Editing a nanobody against a Ferroglobus B12-binding domain

The target is a cobalamin B12-binding domain protein from Ferroglobus, or possibly one domain of it. The site is largely acidic. It takes in the loop residues D58, D60, E88 and D89, the helix residues E134 and I135, and a tail ending in H137 and D138, with R6, R9 and V91 alongside.

Target sequence: MAEKKRRLRVLIAKTGLDGHDKAAKILALYLRNAGYEVLYTGLRRTIDEIVKTAIEEDVDVIGLSFYSGVHLPATQELMQKLKEANVEDIVVVVGGVIPKKDVKKLKEMGVAEVFPVGTRIDHVLDFFKKLEEEICHD

The binder is a nanobody of 114 residues, numbered sequentially along the chain and not by an antibody scheme.

Starting binder sequence: QVQLQESGGGLVQAGGSLRLSCAASGSLSSAFSAGWYRQAPGKQREFVAISVGSHIKYAGSVKGRFTISRDNAKNTVYLQMNSLEPEDTAVYYCNVRYGRTRYWGQGTQVTVSA

Every structure and binding effect described here is computed, not measured. Each variant is made from the best design so far, the incumbent, and compared with it. Edits are always to the binder, and the starting design is the first incumbent.

Problem: Would S to T at position 30, together with I to R at position 50, disrupt binding to the target?

Solution: Yes, predicted binding is badly disrupted, and the incumbent stays. In CDR1, T30 grazes the target's H137 as serine did, and now D138 too. In CDR2, R50 rests against the target's E88 and D89 like the isoleucine before it, forming no salt bridge despite its charge. The binder's S33 gains a hydrogen bond to D89, while its R100 loses contact with the target's R6. These small shifts do not explain so large a drop.

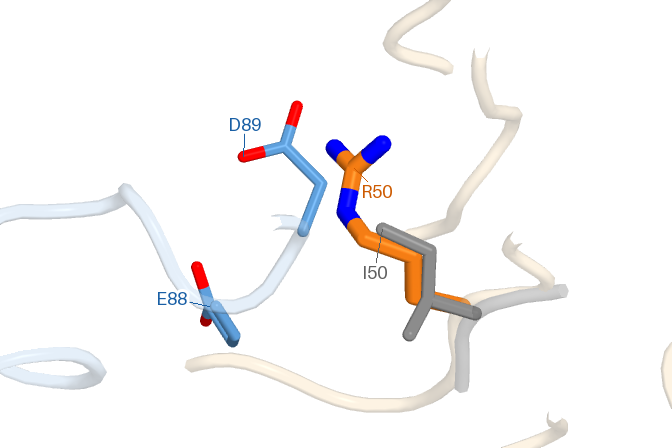
I to R at position 50 beside E88 and D89, with the old side chain in gray, the new one in orange and target residues in blue. These views use one predicted model apiece and draw its polar contacts as dashes; the description keeps to bonds found in a majority of the models.

Problem: Is R to E at both positions 100 and 102 an upgrade over the incumbent?

Solution: No, it is a steep predicted downgrade. In the incumbent's CDR3, R100 forms salt bridges with the target's D58 and D60, and R102 forms one with D89. The variant has no reliable modelled pose. Reversing both charges plausibly turns attraction into repulsion, though the pair does not reveal which arginine matters more.

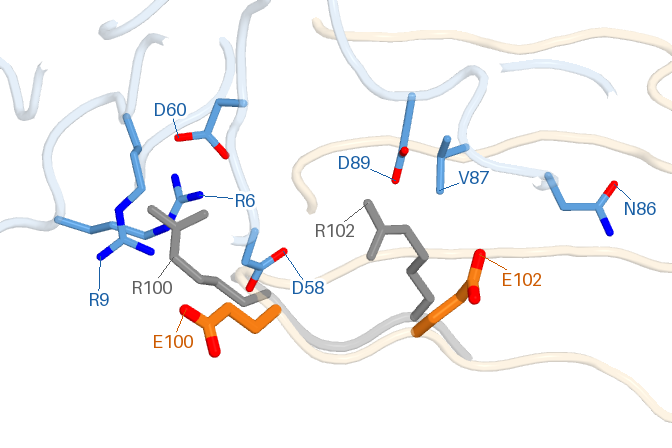
R to E at positions 100 and 102, laid onto the incumbent's pose near the target's D58, D60 and D89.

Problem: Is the variant with S to V at position 29 and V to I at position 52 an improvement or a regression?

Solution: Neither; it is predicted to perform on par, and the incumbent stays. In CDR1, S29 made a backbone hydrogen bond to the target's H137, which V29 only brushes. In CDR2, I52 keeps valine's contacts with the target's D89 and V91 but loses I135, and the binder's Y37 slips off the target's N86. Either these contacts count for little, or the edits offset each other.

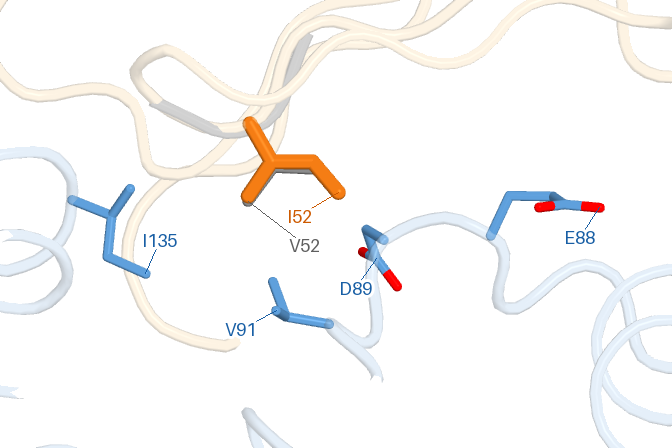
V to I at position 52 among the target's E88, D89, V91 and I135.

Problem: A colleague thinks that K to A at position 57, with R to D at position 97, weakens binding. Is that true?

Solution: Yes, the prediction strongly supports the colleague. K57 in CDR2 donated a hydrogen bond to the backbone of the target's E88, and R97 in CDR3 formed salt bridges with D60 and D89. Alanine cannot make that side-chain bond, and aspartate would face like charges. Either could explain why the variant finds no convincing pose.

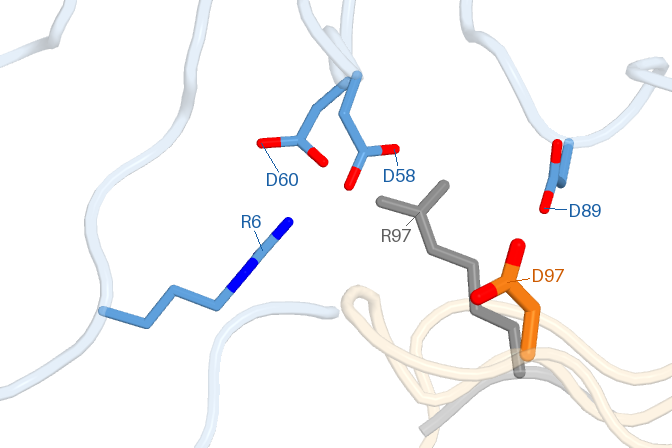
R to D at position 97, laid onto the incumbent's pose near the target's R6, D58, D60 and D89.

Problem: Would S to G at position 30, with S to A at position 33, disrupt binding?

Solution: No, predicted binding looks undisturbed, and the incumbent stays. G30 lightly touches the target's I135 and D138 instead of H137, and A33 skims D89 as serine did. The binder's R97 now packs against D89, while its S29 loses the bond to H137 and its V52 loses I135. Neither serine hydroxyl in CDR1 appears essential.

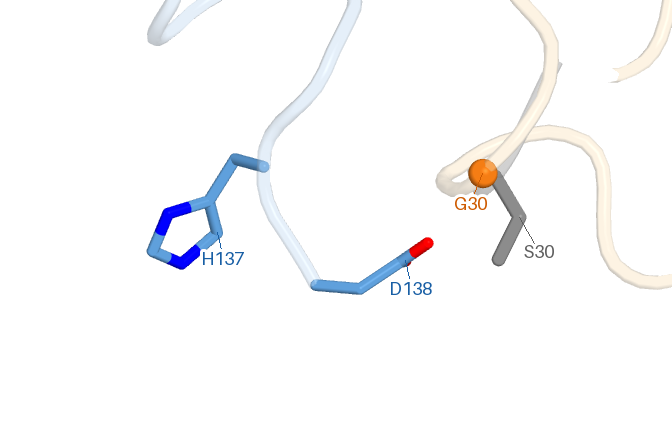
S to G at position 30 near the target's H137 and D138.

Problem: Is I to H at position 50 an upgrade over the incumbent?

Solution: No, it is a major predicted downgrade. I50 lay against the target's E88 and D89, and with histidine there is no dependable pose. Acidic neighbours might seem to invite a polar ring, but this spot probably needs isoleucine's compact, nonpolar shape. That reading also fits the earlier variant carrying R50.

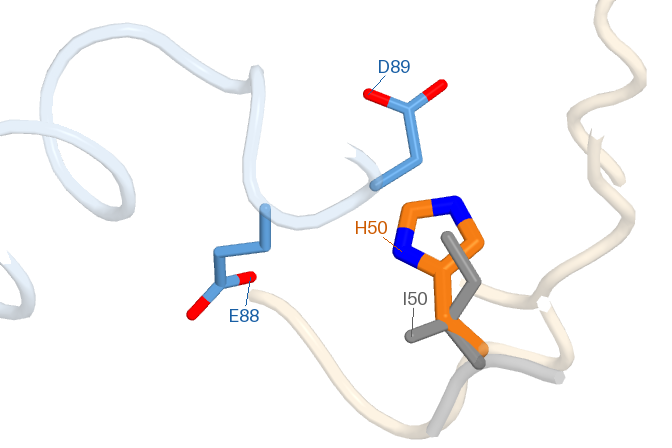
I to H at position 50 beside the target's E88 and D89.

Problem: Is R to D at position 100 an improvement or a regression?

Solution: Neither; predicted binding is about level, and the incumbent stays. The pose is different, however. Arginine's salt bridges with the target's D58 and D60 are gone, and D100 sits near the target's like-charged D126. The contacts do not explain the tie, and it does not show that aspartate suits the original site.

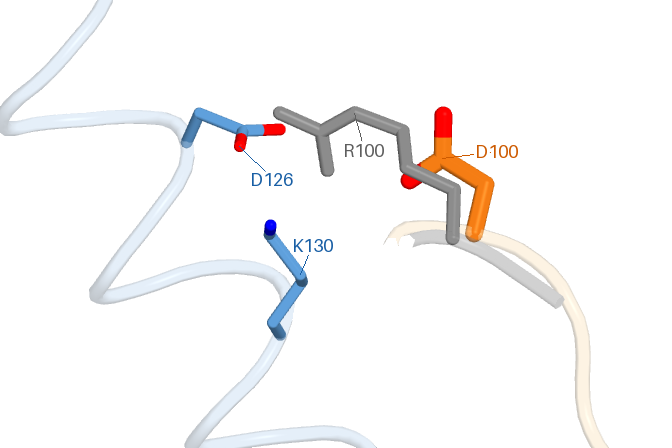
R to D at position 100, with the old binder laid onto the new pose near the target's D126 and K130.

Problem: Is a colleague right that S to I at position 29 makes the binder bind more poorly?

Solution: No, predicted binding is comparable, and the incumbent stays. The backbone hydrogen bond from S29 to the target's H137 disappears, and I29 makes no lasting contact. As the V29 variant suggested, that bond seems dispensable.

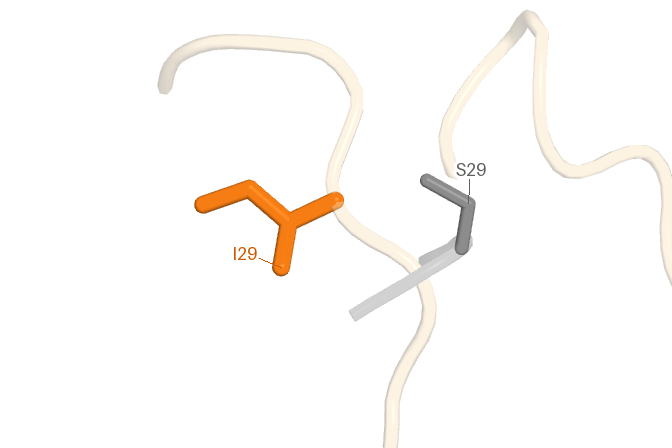
S to I at position 29, with the old binder laid onto the new pose and no target residue close enough to draw.

Problem: Would R to Q at position 100 disrupt binding?

Solution: No, predicted binding holds steady, and the incumbent stays. Q100 keeps the packing against the target's D58 and the hydrogen bond to its backbone. The salt bridges go, as does the binder's V52 contact with I135. But arginine also sat close to the target's positive R6 and R9, so its attraction and repulsion may roughly cancel. This points to position 102, or the combined charge change, as the trouble in the double glutamate variant.

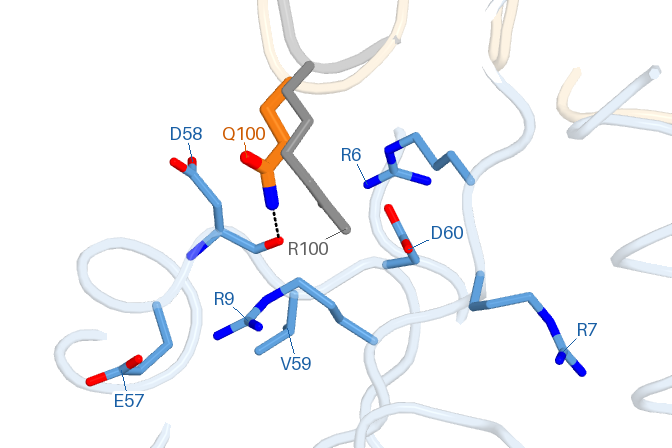
R to Q at position 100 near the target's R6, R9, D58 and D60.

Problem: Is S to G at position 33, with G to N at position 53, an upgrade?

Solution: No, it is a severe predicted downgrade, with no trustworthy pose. S33 had only slight contact with the target's D89, and G53 in CDR2 with E134 and I135. Asparagine may crowd that helix or strain a turn that needs glycine, while a new glycine may loosen CDR1. The two effects cannot be separated here.

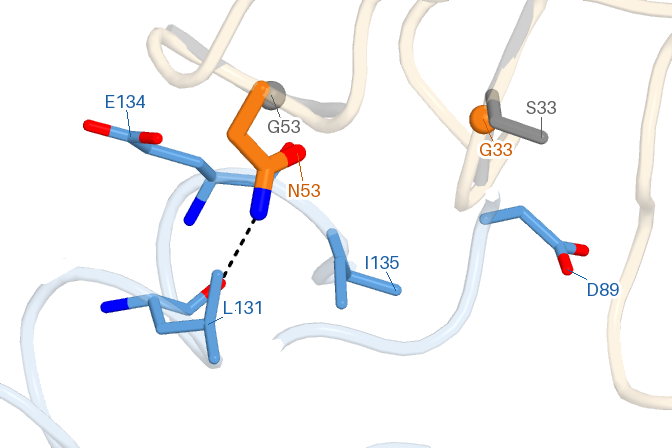
G to N at position 53 and S to G at position 33 near the target's D89, L131, E134 and I135.

Problem: Is G to E at position 53, with R to E at position 97, an improvement or a regression?

Solution: A large predicted regression, again without a settled pose. E53 would bring bulk and negative charge next to the target's E134, and E97 would replace salt bridges to D60 and D89 with repulsion. Both positions have now appeared twice in much poorer variants, though never alone.

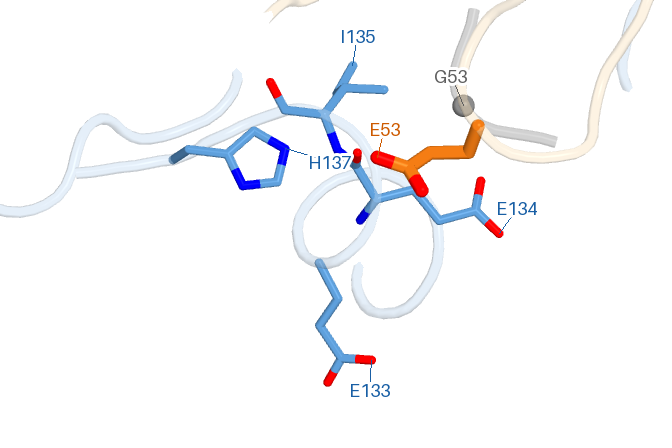
G to E at position 53, laid onto the incumbent's pose near the target's E133, E134, I135 and H137.

Problem: A colleague expects V to I at position 52, with S to G at position 54, to bind more poorly. Does it?

Solution: Yes, predicted binding is weaker. I52 again touches the target's D89 and V91 but not I135. S54 in CDR2 held the target's E134 through backbone and side-chain hydrogen bonds, whereas G54 hardly reaches it. Since I52 was tolerated in an earlier pair, losing this grip is the likelier cause.

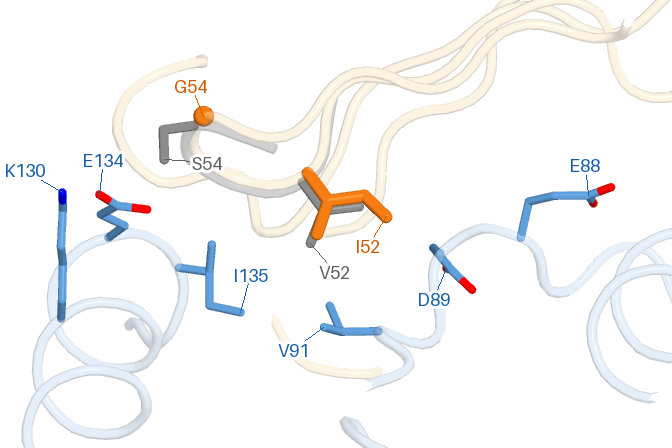
V to I at position 52 and S to G at position 54 near the target's D89, V91, E134 and I135.

Problem: Would V to R at position 52, with G to F at position 99, disrupt binding?

Solution: Yes, the predicted disruption is severe, and no clear pose emerges. V52 nestled against the target's D89, V91 and I135, a partly greasy patch that probably suits a long, charged side chain poorly. G99 in CDR3 just grazed the target's R6, and a phenyl ring there could clash or reshape the loop. Either edit may be responsible.

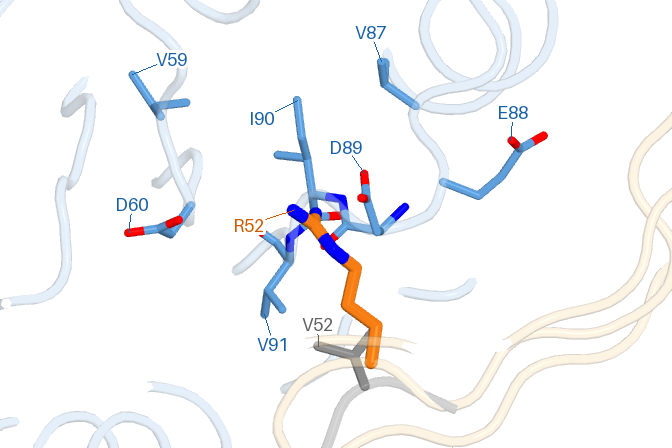
V to R at position 52, laid onto the incumbent's pose near the target's D60, D89 and V91.

Problem: Is S to R at position 30, with V to I at position 52, an upgrade?

Solution: Yes, it is a predicted upgrade, and both edits carry forward in the new incumbent. R30 packs against the target's H137, which serine scarcely reached, and its charge may suit the acidic tail. This time I52 touches I135 as well as D89 and V91. Earlier I52 variants brought no gain, which hints at R30, but neither edit is tested alone.

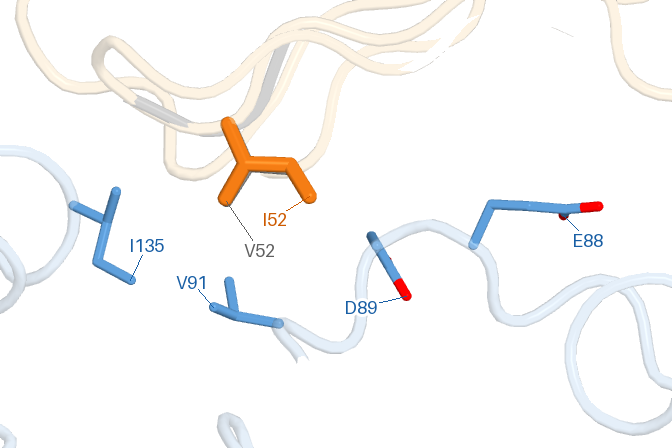
V to I at position 52 among the target's E88, D89, V91 and I135.

Problem: Is F to Y at position 32 an improvement or a regression?

Solution: A predicted improvement, and this variant becomes the incumbent. In CDR1, F32 lay against the target's D60, D89 and I135. Y32 gives up D89, keeps the others and adds a hydrogen bond to D60, while the binder's S29 loses its bond to H137. Tyrosine likely suits this mixed surface by offering a ring to the isoleucine and a hydroxyl to the aspartate.

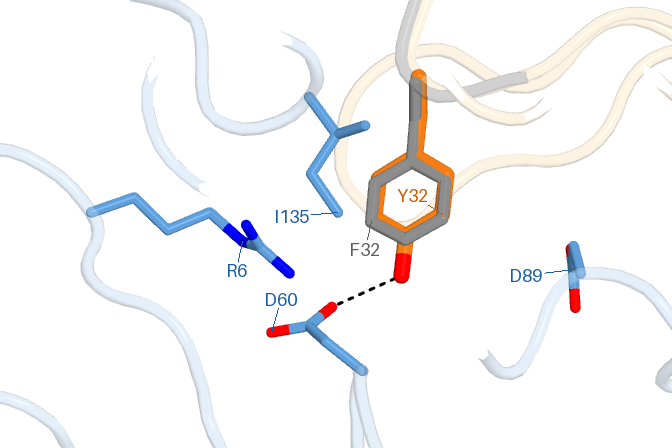
F to Y at position 32 near the target's R6, D60, D89 and I135.

Problem: Is it true, as a colleague thinks, that S to N at position 33 weakens binding?

Solution: Yes, predicted binding is far weaker, and the incumbent stays. N33 forms a hydrogen bond to the target's D89, which serine only brushed, but the binder's R30 loses a hydrogen bond it makes in the incumbent to the backbone of the target's D138. The larger side chain may displace CDR1, though this trade hardly explains the size of the loss.

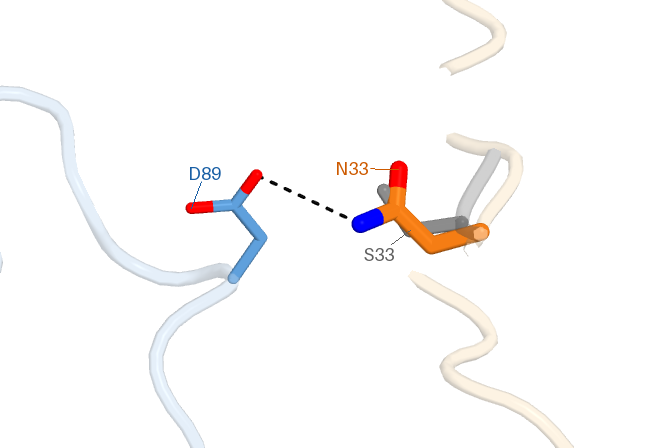
S to N at position 33 beside the target's D89.

The best design overall carries S to R at position 30, F to Y at position 32 and V to I at position 52. It is predicted to bind far better than the start, with a confidently modelled interface.

Final binder sequence: QVQLQESGGGLVQAGGSLRLSCAASGSLSRAYSAGWYRQAPGKQREFVAISIGSHIKYAGSVKGRFTISRDNAKNTVYLQMNSLEPEDTAVYYCNVRYGRTRYWGQGTQVTVSA

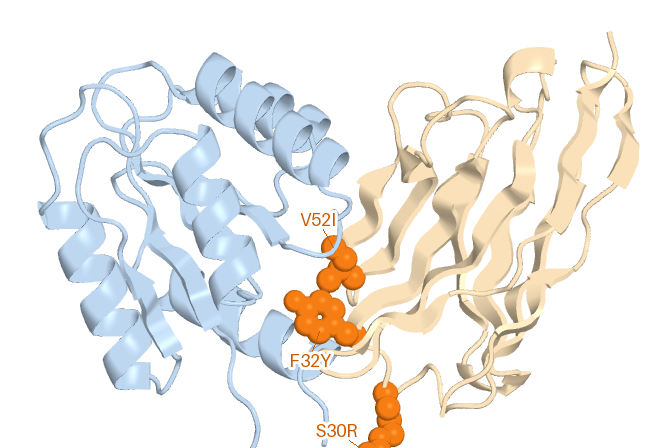
The final complex, with the target in pale blue, the binder in pale orange and the side chains that differ from the start as orange spheres.

The predictions favor a binder that meets this acidic site with well-placed positive charges and hydrogen bond donors. They favor keeping R97 and R102 on the target's D89, K57 on the backbone of E88 and I90, and S54 on E134, although the evidence for each comes from paired edits. The framework's Y37 and F47 also hold the target's E88 but were never varied. In CDR1, tyrosine at 32 has the clearest support, and arginine at 30 reaches the target's tail. Positions 50 and 52 appear to want branched, nonpolar side chains against the target's D89 and V91.

Positions 29 and 100 look forgiving, though aspartate at 100 changes the pose. The predictions argue against acidic replacements at 97 or at 100 and 102 together, histidine or arginine at 50, and arginine at 52. They also favor leaving the glycines at 53 and 99 alone and keeping position 33 as small as serine or alanine, even when a larger residue offers a new hydrogen bond.